The starting design is a 117-residue nanobody that sits against a largely helical patch of its target, a MurR/RpiR family transcriptional regulator from the Rhizobium/Agrobacterium group. Every structure and binding outcome here comes from computation rather than measurement.

The target: MEAKAEVQKPKTVLDLESMLAVQGVTLSFRQERVARFAVAYPEIVAFGTANSLAVRCSVTQSTVVRLAISLGFESYREFRRVFRQHVKVNATYR

The starting nanobody: QVQLQESGGGLVQAGGSLRLSCKASGIISSDYLNTWYRQAPGKERELVALINDDGESYTVDSVKGRFTISRDNVQNTVYLEMNNLKPEDTAVYYCNAISIYYPDDYWGQGTQVTVSS

Predicted structure:
Amino acid sequence: MEAKAEVQKPKTVLDLESMLAVQGVTLSFRQERVARFAVAYPEIVAFGTANSLAVRCSVTQSTVVRLAISLGFESYREFRRVFRQHVKVNATYR
Amino acid sequence: QVQLQESGGGLVQAGGSLRLSCKASGIISSDYLNTWYRQAPGKERELVALINDDGESYTVDSVKGRFTISRDNVQNTVYLEMNNLKPEDTAVYYCNAISIYYPDDYWGQGTQVTVSS
């Protein structure tokens, strides 16, 4: 019986949002801060960098990269691609 | 304090063109993501186009090939060039500037674009 959920790489921003709503997601406090910001401001993620996201969320660039890995991505760039696709497909209100 | 002022909206016939401007006043760095949104009556506000501090731009599929976003950093002005306008482009268009690095978020008041058939 494993309490830790298998990492399911979110395919969409809505998948990520749903994962954050579920108690038991194994993210650190700082990683969760980044993930919640990303859901709220997908265009900033899509058209920024790991560094700009880190600065914006008051975390290290290492924290941002580790978030992407924790979510099952092979790189920050793969993580960012989810947000680029989101912006291409959806109107996003801010 | 930064203020954004949209201009260039109006009434135009289908197939026509308009150029929207968003002039920023006050002290503003070049580290902003600039975005145009639009909201038609009874609909949710939606992203139209964006341009980041490196000049990388994107337009949504519904306006791809018809709308072009650009930025003049000397004039602190963001433009939305709208060609081959359709009645479904009728909306209030809002410009937005959000710092990529800091929690600075600014909106214009909106400008009406009306496209008659």
């Amino acid at each position: 019986m494993e309490a830790k959920a298998e990492v399911q790489k979110p395919k969409t921003v809505l998948d990520l949002e749903s994962m954050l709503a579920v108690q038991g997601v194994t993210l650190s406090f700082r990683q969760e801060r980044v993930a919640r910001f990303a859901v709220a401001y997908p265009e900033i993620v899509a058209f920024g960098t790991a560094n700009s996201l880190a600065v914006r969320c008051s975390v290290t660039q290492s924290t941002v990269v580790r978030l992407a890995i924790s979510l099952g991505f092979e790189s920050y760039r793969e993580f960012r691609r989810v947000f680029r696709q989101h912006v291409k497909v959806n109107a996003t209100y801010r | 304090q930064v203020q954004l002022q949209e201009s260039g909206g109006g009434l135009v016939q289908a197939g026509g063109s308009l150029r929207l401007s968003c002039k920023a006043s006050g002290i503003i760095s070049s580290d902003y993501l600039n975005t145009w949104y639009r909201q038609a009556p009874g609909k949710e506000r939606e992203l139209v186009a964006l341009i980041n501090d490196d000049g990388e731009s994107y337009t949504v599929d519904s306006v791809k090939g018809r709308f072009t976003i650009s930025r003049d950093n000397v004039q602190n002005t963001v433009y939305l060039e709208m060609n081959n306008l359709k009645p479904e482009d009728t909306a209030v268009y809002y410009c937005n500037a959000i710092s990529i690095y800091y929690p600075d978020d600014y909106w214009g008041q909106g400008t009406q674009v009306t496209v008659s058939s």

Numbering runs sequentially along each chain, with no antibody scheme. In CDR1, L33 rests on target E43 and I44. CDR2 gathers around target F47, with binder E56 forming a salt bridge to target R84. CDR3 stretches from target Y41 and I44 to S52, V55 and R56, while framework W107 meets target R94.

The first trial is I100F, in CDR3, where the isoleucine touches target S52. From what the model says, the mutation likely enhances binding greatly. The ring keeps S52 and also reaches target I44, F47 and G48, probably filling space the isoleucine leaves open. Binder S99 loses a backbone hydrogen bond to target R56, but framework R45 and L47 gain backbone bonds to target R94 and T92. I100F is carried forward as the running best.

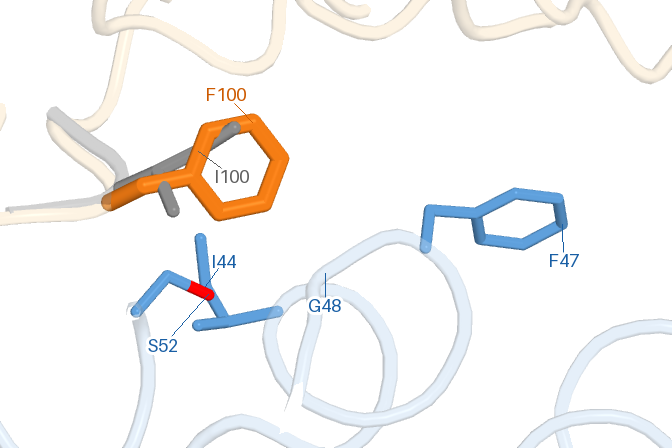
I100F with target I44, F47, G48 and S52, the old side chain in gray, the new in orange and the target residues in blue. Each close-up shows one of several predicted models, with close polar atoms joined by dashes; the text goes by what most predictions agree on, which may be fewer bonds.

Next comes L50Y, at a CDR2 leucine lying against target F47. With this mutation, predicted affinity drops sharply. The tyrosine keeps F47 and adds target E43, but framework contacts with target Y93 and R94 are lost. The extra bulk may nudge the nanobody away from the target's tail.

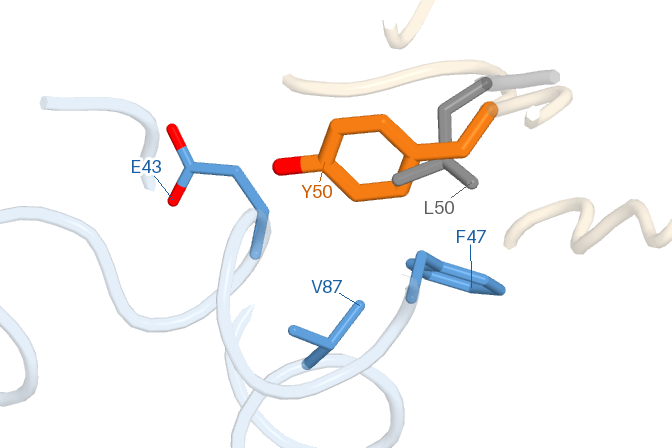
L50Y beside target E43, F47 and V87.

F100S replaces the ring spanning target I44, F47, G48 and S52 with serine. The modelled interface is plausibly much less stable. The serine only grazes target T49 and N51, and the nanobody adopts a different pose, suggesting that the ring helps fix its orientation.

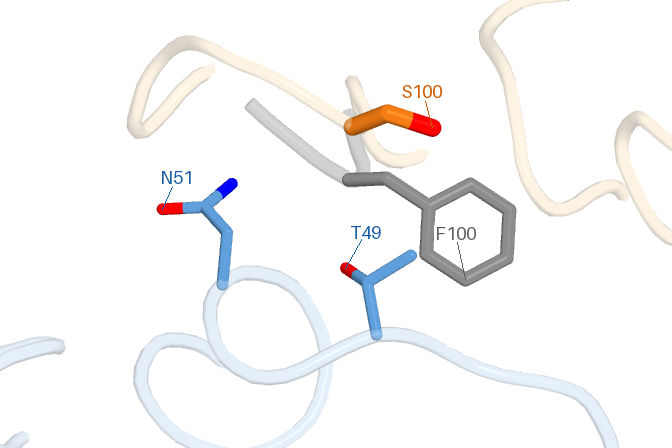
F100S with target T49 and N51, the old binder laid onto the new pose.

D105V changes the CDR3 aspartate that forms a salt bridge with target R94. The model says this likely diminishes binding. Valine finds no lasting contact, and the framework shifts its hold on the tail, with binder Y37 and R45 both losing interactions with R94. The charge pair probably helps keep that arginine in place.

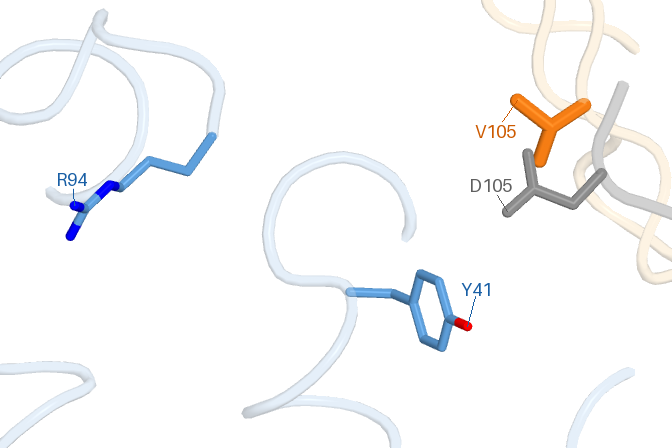
D105V with target Y41 and R94.

Y101D puts an acid where a CDR3 tyrosine leans on target S52 and V55. In that event, affinity is expected to fall steeply. The aspartate merely brushes target V55 and R56, while binder R45 and N96 lose hydrogen bonds to target R94. A negative charge near R56 is apparently no substitute for a broad ring against the helix.

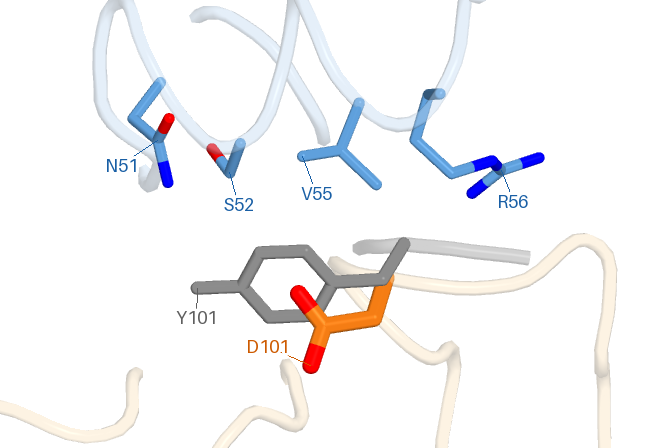
Y101D alongside target N51, S52, V55 and R56.

In CDR2, Y58V replaces a tyrosine that contacts target F47, V87 and K88 and hydrogen-bonds to the K88 backbone. The computed interface is plausibly less stable. Valine retains F47 and K88 but seems too short for V87, and its side chain cannot hydrogen-bond. Binder L33 also loses target I44, and binder N52 its bond to target F47.

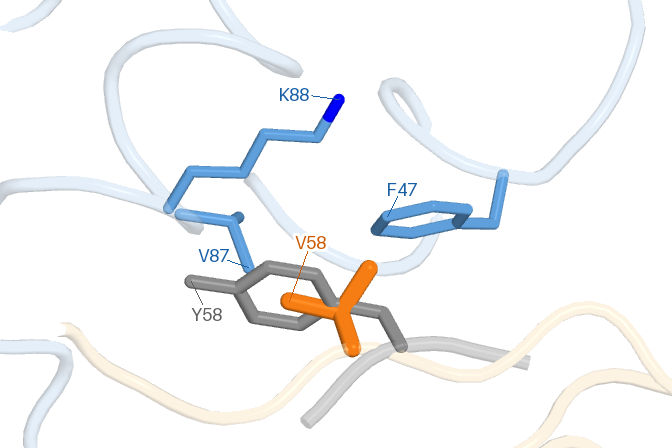
Y58V with target F47, V87 and K88.

L33W enlarges the CDR1 leucine resting on target E43 and I44. By the model's account, binding likely weakens greatly. No reliable pose emerges, so there are no contacts to interpret, though the indole may simply be too large.

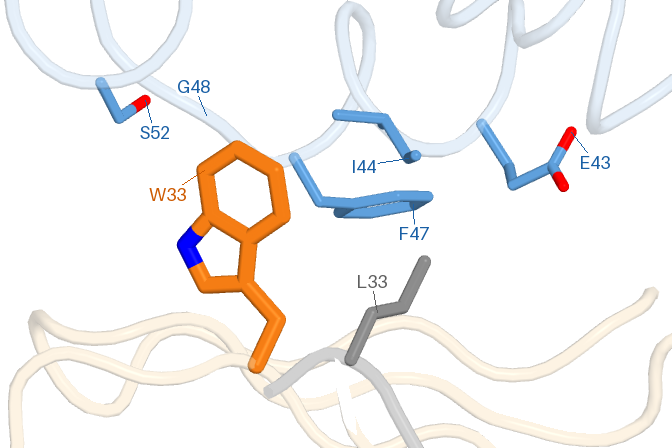
L33W with target E43, I44, F47, G48 and S52.

F100W sets an indole where the phenyl ring meets target I44, F47, G48 and S52. Given this change, predicted affinity decreases by a wide margin. Tryptophan keeps the others but misses F47, and binder N96 loses its hydrogen bond to target R94, although S99 regains its bond to target R56. Shape seems to matter here beyond aromatic character.

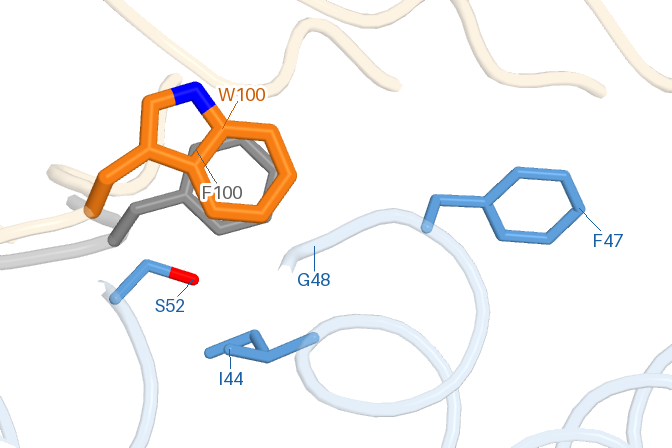
F100W among target I44, F47, G48 and S52.

L33I swaps the leucine on target E43 and I44 for its isomer. The resulting interface is predicted to be far less stable. Isoleucine only skims target E43 and F47 and loses I44, though binder S99 again bonds to target R56. Branching closer to the backbone probably puts the same volume where it cannot sit snugly.

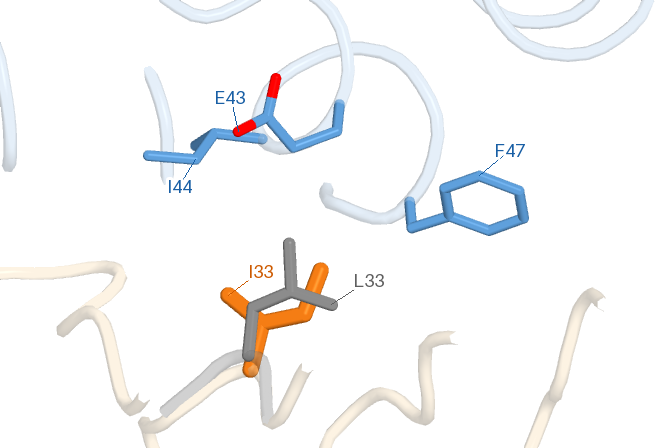
L33I near target E43, I44 and F47.

N96Y alters a CDR3 asparagine that hydrogen-bonds to target R94. From what the model says, it likely has little effect on binding. The tyrosine lies against R94 instead, and binder D105 loses its salt bridge there, so the new contact may roughly offset the polar losses. The running best still carries only I100F.

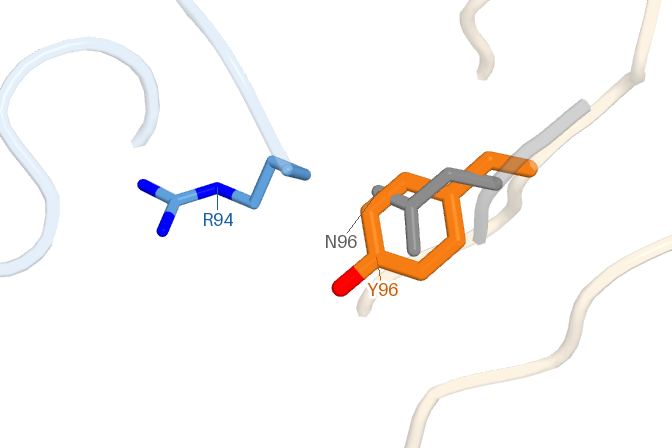
N96Y with target R94.

L33F brings a phenyl ring to the leucine's place on target E43 and I44. In this case, affinity is expected to decrease greatly. The ring touches target I44 and F47, but binder F100 loses I44, binder E56 loses F47, and N96 no longer bonds to target R94. The newcomer appears to compete with its neighbours for the same surface.

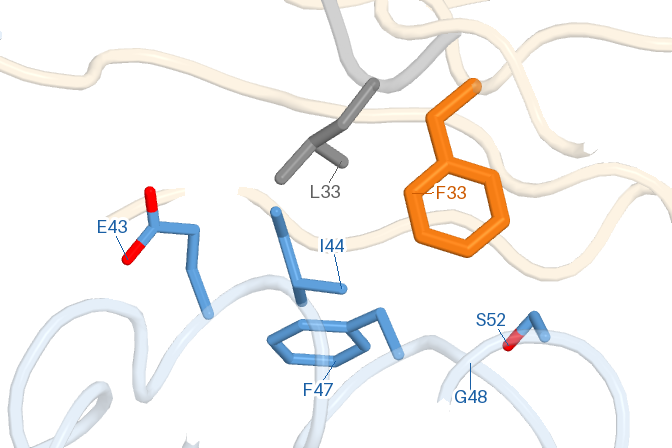
L33F beside target E43, I44, F47, G48 and S52.

Y58W exchanges the tyrosine on target F47, V87 and K88 for tryptophan. The modelled interface is plausibly as stable as before, and the mutation is not kept. The indole covers the same residues without the hydrogen bond to the K88 backbone. Taken with Y58V, this suggests that aromatic coverage matters more than the hydroxyl.

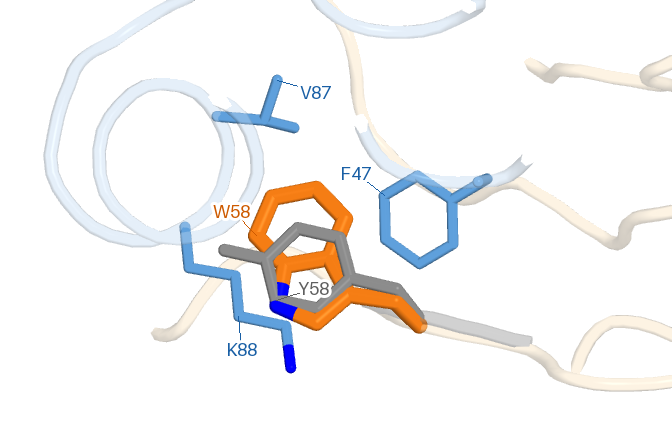
Y58W with target F47, V87 and K88.

N52H changes the CDR2 asparagine that hydrogen-bonds to the backbone of target F47. The model indicates that binding likely weakens. Histidine still touches F47 but makes no such bond, so the amide's geometry is probably what suits this spot.

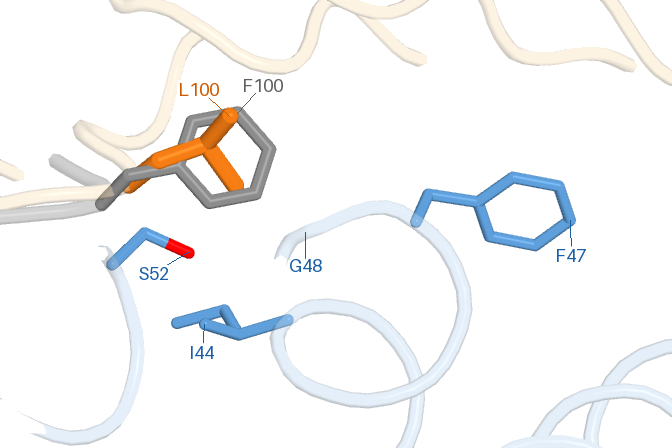
N52H next to target F47.

F100L substitutes leucine for the ring over target I44, F47, G48 and S52. With it, computed affinity falls a long way. Leucine holds only I44, while binder L33 loses that residue and the framework contacts rearrange along the target's tail. Hydrophobicity without the ring's flat reach seems insufficient.

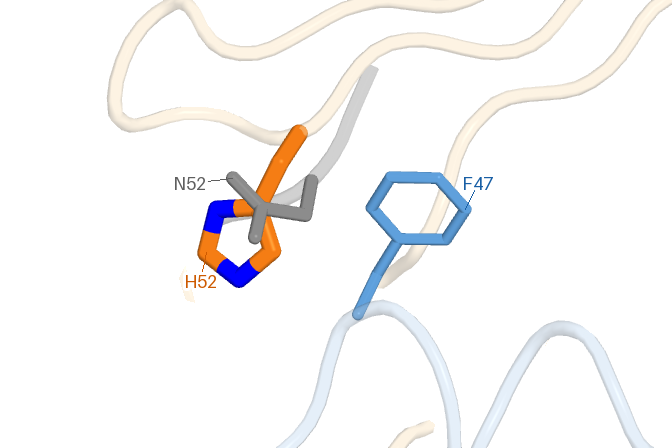
F100L with target I44, F47, G48 and S52.

F100Y adds a hydroxyl to that same ring on target I44, F47, G48 and S52. The predicted interface is plausibly less stable. Yet tyrosine keeps all those contacts and adds a hydrogen bond to the F47 backbone, and binder S99 bonds to target R56. The contacts do not explain the result, though burying a hydroxyl may cost more than its bond repays.

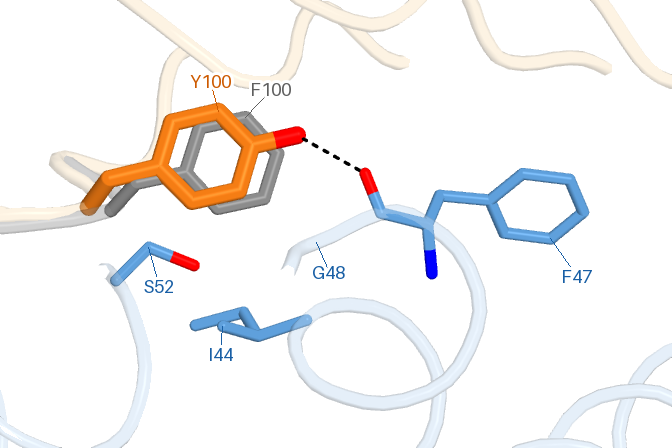
F100Y among target I44, F47, G48 and S52.

I98Q puts glutamine in place of a CDR3 isoleucine touching target Y41 and I44. From what the model says, this likely enhances binding, and it joins the running best. Glutamine keeps I44 and gives up Y41, so the contacts offer no clear reason. A polar side chain may simply be more comfortable near charged target residues such as E43 and R94.

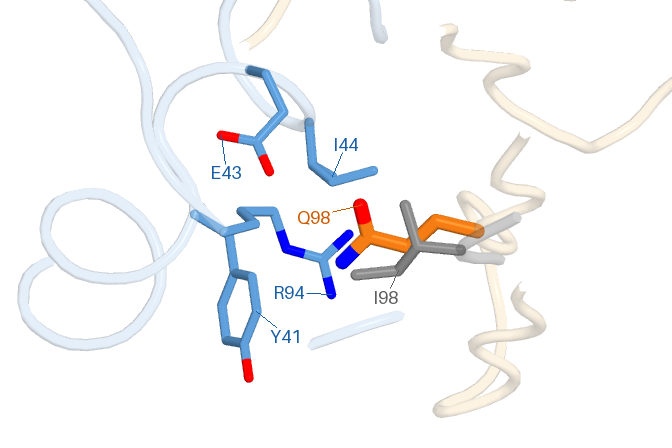
I98Q with target Y41, E43, I44 and R94.

The best design overall is I98Q+I100F, with a confidently modelled interface and predicted binding far better than at the start.

Its sequence: QVQLQESGGGLVQAGGSLRLSCKASGIISSDYLNTWYRQAPGKERELVALINDDGESYTVDSVKGRFTISRDNVQNTVYLEMNNLKPEDTAVYYCNAQSFYYPDDYWGQGTQVTVSS

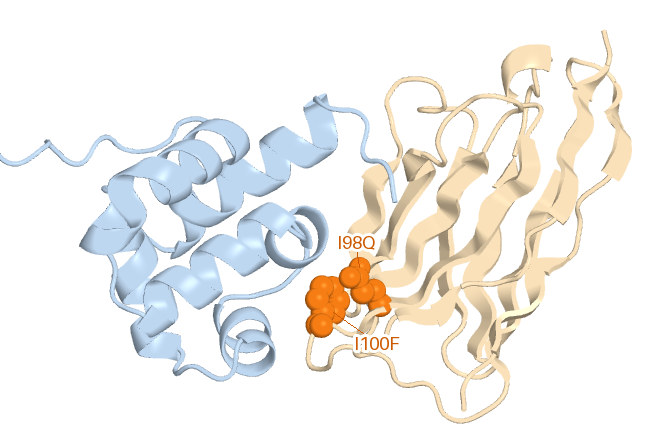
The whole final complex, with the target pale blue, the binder pale orange and the side chains of I98Q+I100F as orange spheres.

The predictions favor a binder that closely covers target I44, F47 and G48. That calls for phenylalanine at binder position 100, where tyrosine falls short and smaller residues or tryptophan fare far worse. Leucine is preferred at 33 and 50, and asparagine at 52 for its bond to the target backbone. Position 58 takes a large aromatic, tyrosine or tryptophan, position 101 favors tyrosine over aspartate, and position 98 glutamine over isoleucine.

The target's tail supplies the other foothold, through backbone pairing with framework R45 and L47 and a salt bridge from binder D105 to target R94, with either asparagine or tyrosine tolerated at binder 96. On these predictions, the things to avoid are extra bulk at binder 33 or 50, beta-branching at 33, trimming the rings at 58, 100 or 101, and trading the acid at 105 for a small hydrophobic side chain.